Client: My target is a plasmid stabilization system protein from Verrucomicrobiota, possibly just one domain of it. What is the site like?

Consultant: It is a mostly helical face where acidic side chains surround a hydrophobic patch.

Client: The target sequence is MKRPAIFHPEAEEEFLAAVAYYAERSPSAAERFDAEIRRLVAQIETMPRRHGPWRHGTRRARARRFPFIVIFVERPTALRIMAVAHIKQHPDYWQERLA

My starting design, a 75-residue minibinder, is SELEEIAREIAKEYKPEEIVEVFKEGIDSLKKELKELRKEGSEDAEKAIEIISKLRKFAREALLYQLRILKEEEQ

Consultant: The structures and effects I describe are all predicted, with no binding measurements behind them. Replacements always refer to the binder, and each design is made from and compared with the current lead, initially your starting sequence.

Client: L67, in helix 3, rests against target A23 and P27. Say what L67M does to the interaction.

Consultant: Nothing notable; the predicted interaction holds, so the lead stays. Methionine also reaches target A30, and binder S53 gains a hydrogen bond, but binder R60 and L63 lose contacts, perhaps cancelling the gains.

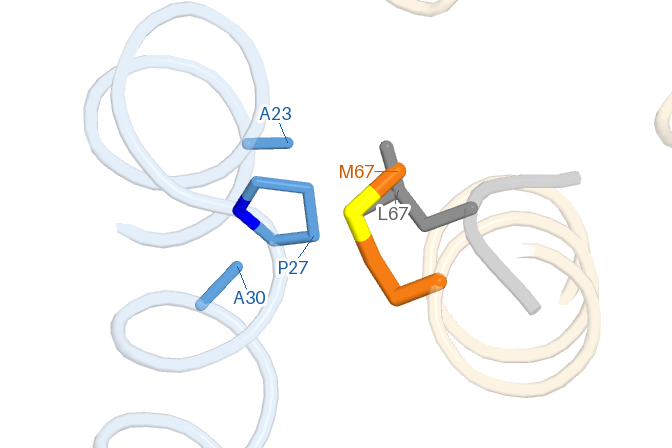
L67M beside target A23, P27 and A30, with the old side chain gray, the new one orange and target residues blue. Here and below, any dashes link polar atoms that lie close in one sampled model; only those that persist from model to model count as bonds in the text.

Client: A59 touches target L16. How does binding shift, if at all, with A59W?

Consultant: Predicted binding shifts downward, and the binder cannot be placed reliably. There is probably too little room for tryptophan against that leucine.

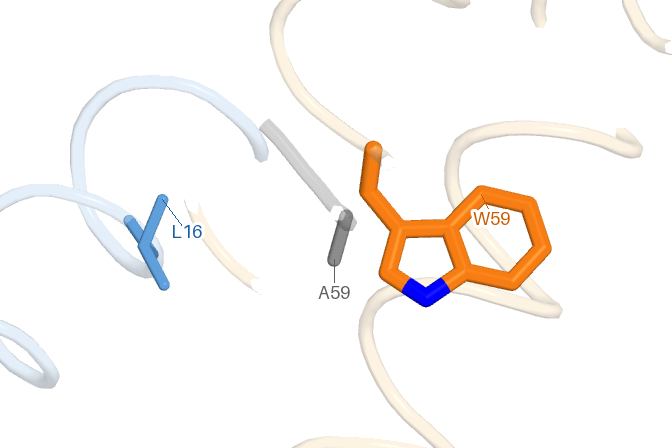
A59W with target L16.

Client: V20 meets target A20, S53 grazes target E12, and Q66 has no lasting contact. Would I regret ordering V20I, S53K and Q66N together?

Consultant: Probably; expected binding gets worse. With no dependable model of the complex, I cannot single out a cause.

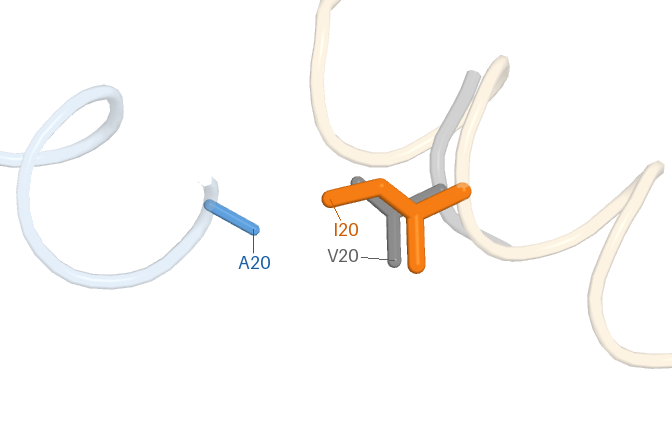
V20I with target A20.

Client: K31 forms a salt bridge with target E13, I49 brushes target P9, L63 covers target V19, A20 and A23, and L67 meets target A23 and P27. Is K31P, I49V, L63I and L67F a stronger or weaker candidate?

Consultant: Weaker, by prediction, with its placement uncertain. Proline removes the charge and may disrupt helix 2, though the other replacements could contribute.

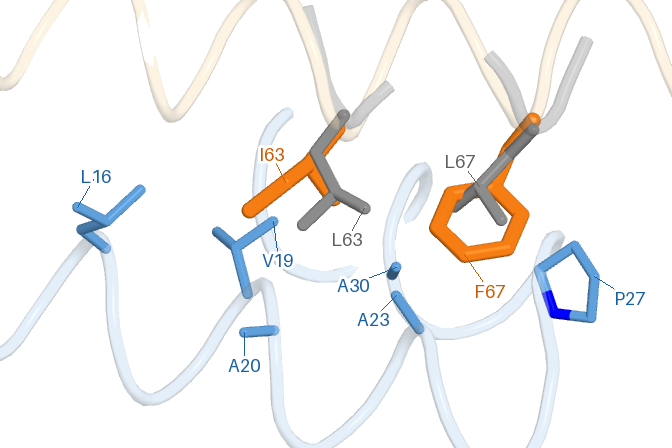
L63I and L67F near target V19, A20, A23 and P27.

Client: K57 lies against target E12. How does K57H alter recognition?

Consultant: Predicted recognition worsens, and no clear binding mode emerges. Histidine is shorter and mostly uncharged, so it likely suits the glutamate less well.

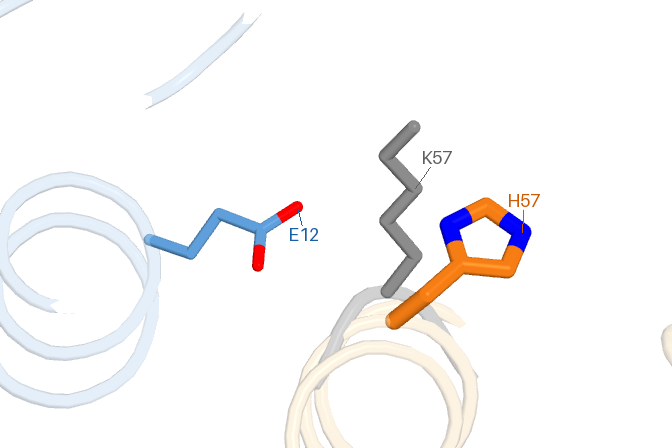
K57H with target E12.

Client: R56 hydrogen-bonds to target P9's backbone and pairs with target E13. R60 bridges target E12 and D34, K57 meets target E12, and R68 skims target E31. What do R56N, K57H, R60L and R68K do to the interaction?

Consultant: They are predicted to loosen it, leaving no trustworthy pose. Removing so much positive charge from an acidic face may hurt, but K57H is already unfavorable alone.

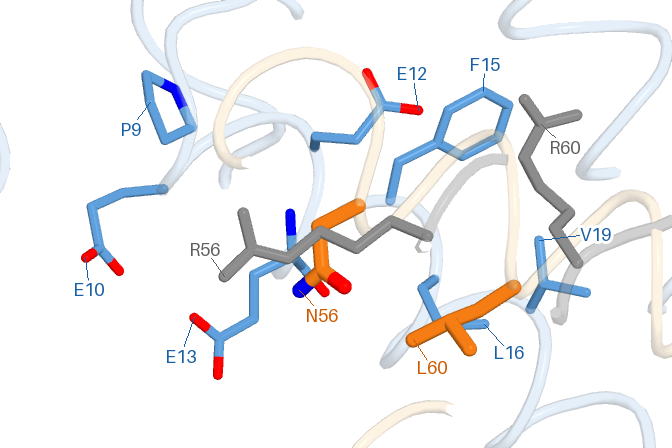
R60L and R56N laid onto the earlier design's pose, near target P9, E12, E13 and F15.

Client: I49 brushes target P9, R56 pairs with target E13, E61 pairs with target R38, and L67 meets target A23 and P27. How does binding shift with I49R, R56K, E61D and L67V?

Consultant: Downward, in the prediction, and the docking is unresolved. The shorter side chains might fall short of their partners, but none is tested separately.

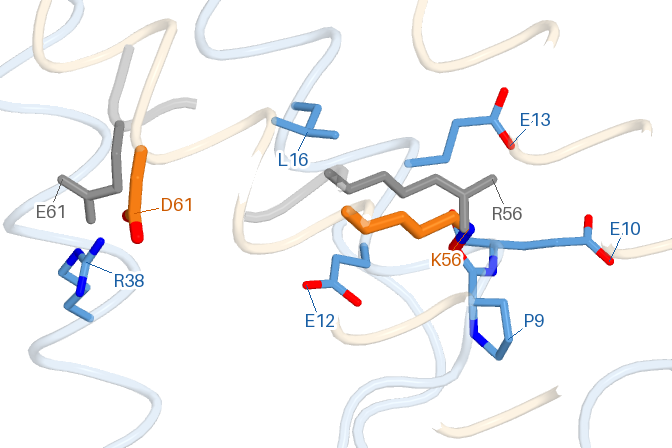
R56K and E61D near target P9, E12, E13 and R38.

Client: S53 only grazes target E12. Would I regret ordering S53R?

Consultant: No, it improves predicted binding and becomes the current lead. Arginine lies along target P9 and E12, and binder R56 gains a salt bridge to target E10, although binder K31 and E61 lose theirs. A long, positive side chain plausibly fills space beside the acidic residues that serine leaves open.

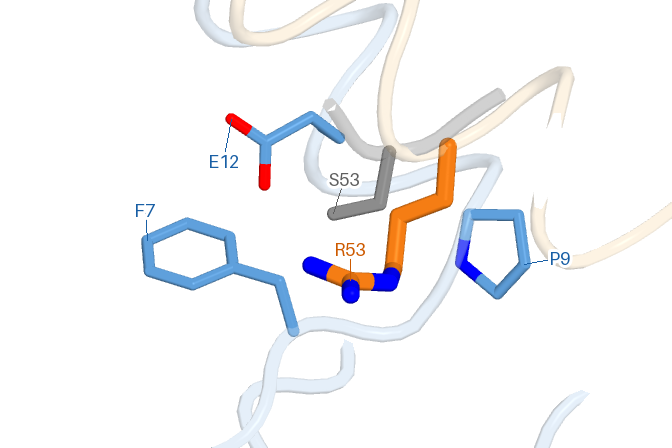
S53R with target F7, P9 and E12.

Client: I49 now rests on target P9, and K57 on target E12. R60 bridges target E12 and D34 while covering F15, L16 and V19. Is I49V, K57H and R60Q stronger or weaker?

Consultant: Much weaker, the prediction suggests, with no settled arrangement. Glutamine cannot form those salt bridges, which may compound the cost of K57H.

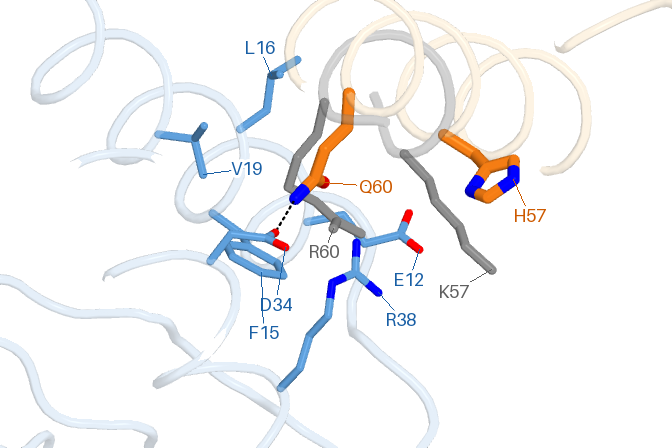
R60Q and K57H near target E12, F15, V19 and D34.

Client: R56 pairs with target E10 and E13, L64 touches target V19 and D34, and K71 pairs with target E31. How do R56K, L64D and K71E alter recognition?

Consultant: Predicted recognition worsens sharply, and the pose is unreliable. Both new acids would face target acids, so repulsion is a reasonable suspect.

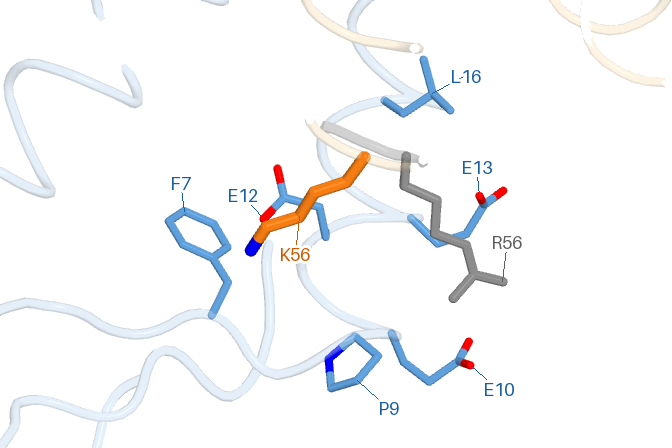
R56K laid onto the earlier design's pose, near target P9, E10, E12 and E13.

Client: V20 meets target A20, A48 has no lasting contact, and K57 meets target E12. Say what V20I, A48G and K57R do to the interaction.

Consultant: They loosen it greatly in the model, which cannot position the binder with confidence. Glycine may weaken helix 3, or isoleucine may crowd the interface; the cause stays open.

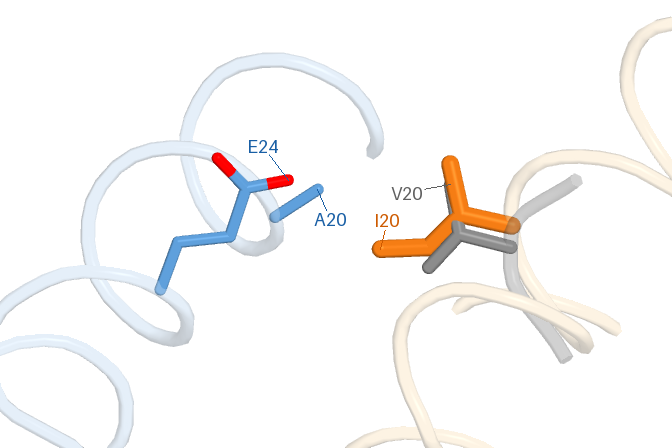
V20I with target A20 and E24.

Client: P16, G26 and R38, in helix 2, make no lasting target contact, while L67 meets target A23 and P27. How does binding shift with P16Q, G26T, R38K and L67I?

Consultant: It shifts upward by prediction, making this the current lead. Q16 reaches target A23, and I67 sits against target P27 and E31. T26 and K38 make no lasting contact. Replacing proline and glycine might also steady the helix, but the credit belongs to the set.

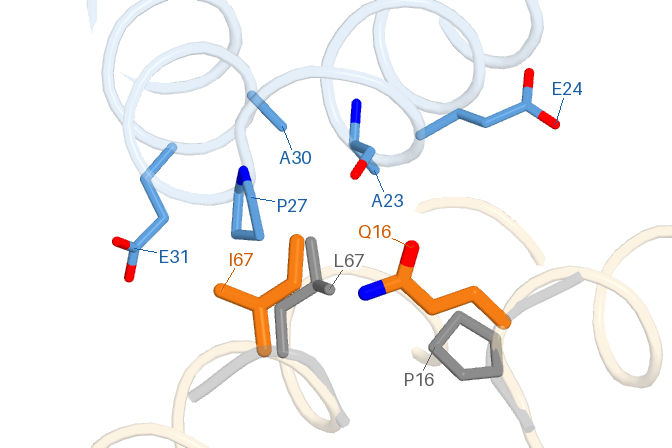
L67I and P16Q near target A23, P27 and E31.

Client: F23 and I27, in helix 2, have no lasting target contact. R56 bonds to target P9's backbone, pairs with target E10 and E13, and touches E12 and L16. Would I regret ordering F23A, I27A and R56L?

Consultant: No, predicted binding improves greatly, and this becomes the current lead. Binder A27 nestles against target L16 and A17, binder A23 skims target L16 and A20, and L56 lies along target E12 and E13 without arginine's polar bonds. Binder Q16 gains a hydrogen bond to target A23's backbone. Smaller side chains may let helix 2 settle closer, though no replacement is isolated.

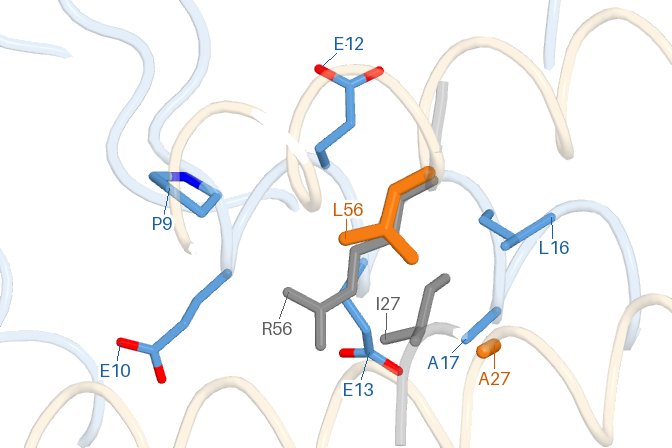
R56L and I27A near target E12, E13, L16 and A17.

Client: I19 has no lasting contact, R53 lies along target P9 and E12, and K57 meets target E12. Is I19V, R53K and K57E stronger or weaker?

Consultant: Weaker, as modelled. V19 stays off the target. K53 hydrogen-bonds to target F7's backbone but approaches the positive target R80, while E57 sits against the negative target E12. These like charges probably hurt, and binder Q16 also loses its hydrogen bond.

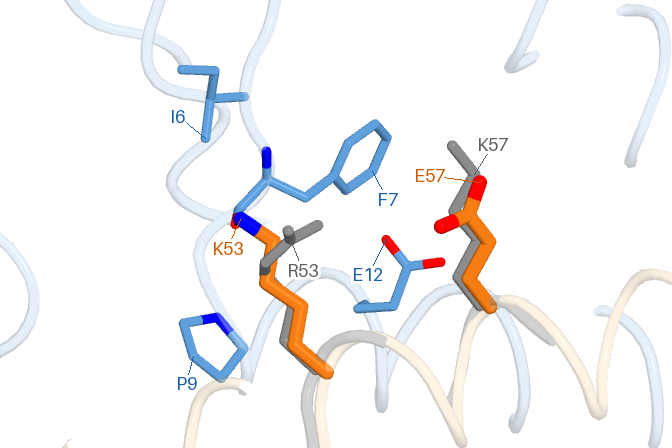
R53K and K57E near target F7, P9 and E12.

Client: I49 rests on target P9. How does I49V alone alter recognition?

Consultant: Predicted recognition is essentially unchanged, so the lead stays. Valine keeps the contact, suggesting the extra carbon is dispensable.

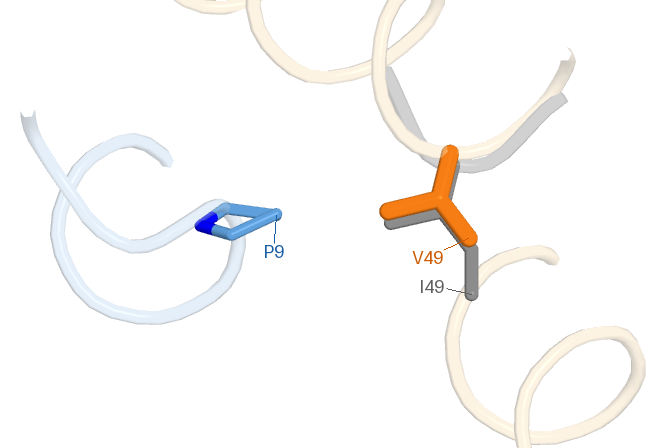
I49V with target P9.

Client: Binder A27 touches target L16 and A17, R53 target P9 and E12, K57 target E12, and L63 target V19 and A20. What do A27K, R53G, K57N and L63F do to the interaction?

Consultant: They loosen the predicted interaction considerably. K27 adds target E13 and N57 keeps target E12, but G53 hardly reaches its partners and F63 loses steady contact. Binder A59 leaves target L16, and binder R60 loses its bridge to target E12. The added bulk may pry the surfaces apart.

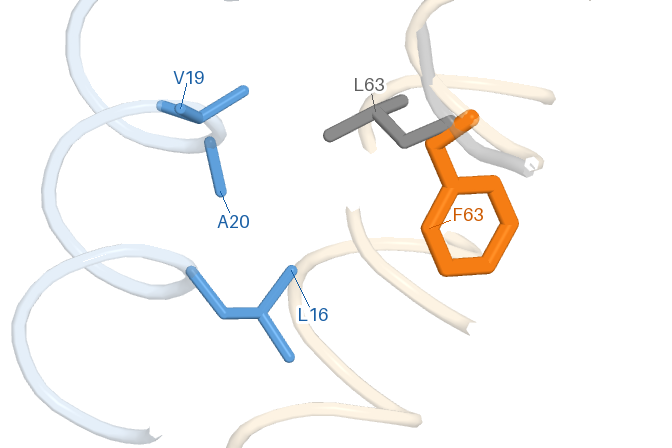
L63F with target L16, V19 and A20.

Client: R68 skims target E31. How does binding shift with R68E?

Consultant: Predicted binding doesn't shift appreciably, and the lead stays. Glutamate also only skims target E31, probably too loosely for charge to matter.

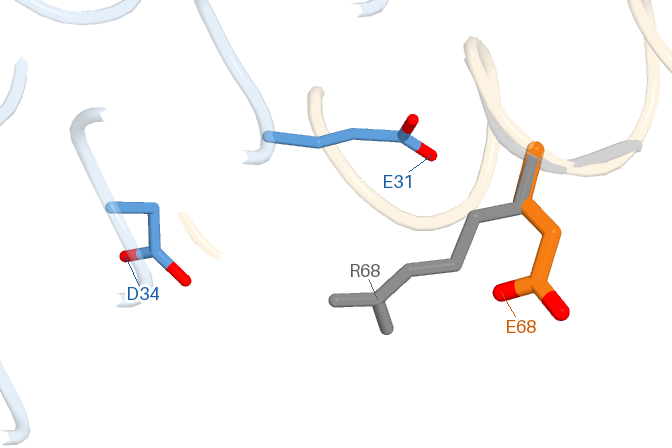
R68E with target E31 and D34.

Client: Which design is best overall?

Consultant: The one carrying P16Q, F23A, G26T, I27A, R38K, S53R, R56L and L67I. It has a confidently modelled interface and is predicted to bind far better than the start: SELEEIAREIAKEYKQEEIVEVAKETADSLKKELKELKKEGSEDAEKAIEIIRKLLKFAREALLYQIRILKEEEQ

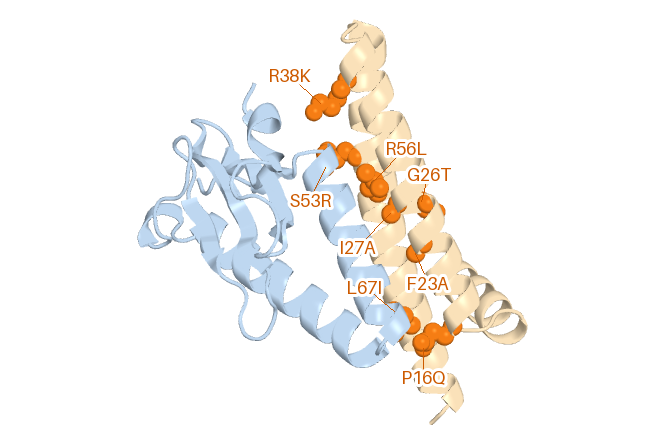
The final complex, with the target pale blue, the binder pale orange and side chains that differ from the start as orange spheres.

Client: So what does this target want?

Consultant: The predictions favor a compact hydrophobic center over target L16, A17, V19 and A20: alanine at binder positions 23, 27 and 59, and leucine at 63 and 64. Binder Q16, V20 and I67 extend it toward target A23 and P27, while isoleucine or valine at 49 covers target P9.

Around that center, they favor long positive side chains: binder R53 and K57 beside target E12, and R60 bridging target E12 and D34. Binder K24, K38 and K71 pair with target E24, E10 and E31, respectively. Position 56 can be leucine, at least alongside the two new alanines, and 68 tolerates either charge.

Avoid tryptophan at 59 and histidine at 57. On the less certain evidence of combined replacements, also avoid bulk at 27 and 63, loss of arginine at 53 or 60, and acids at 57, 64 or 71.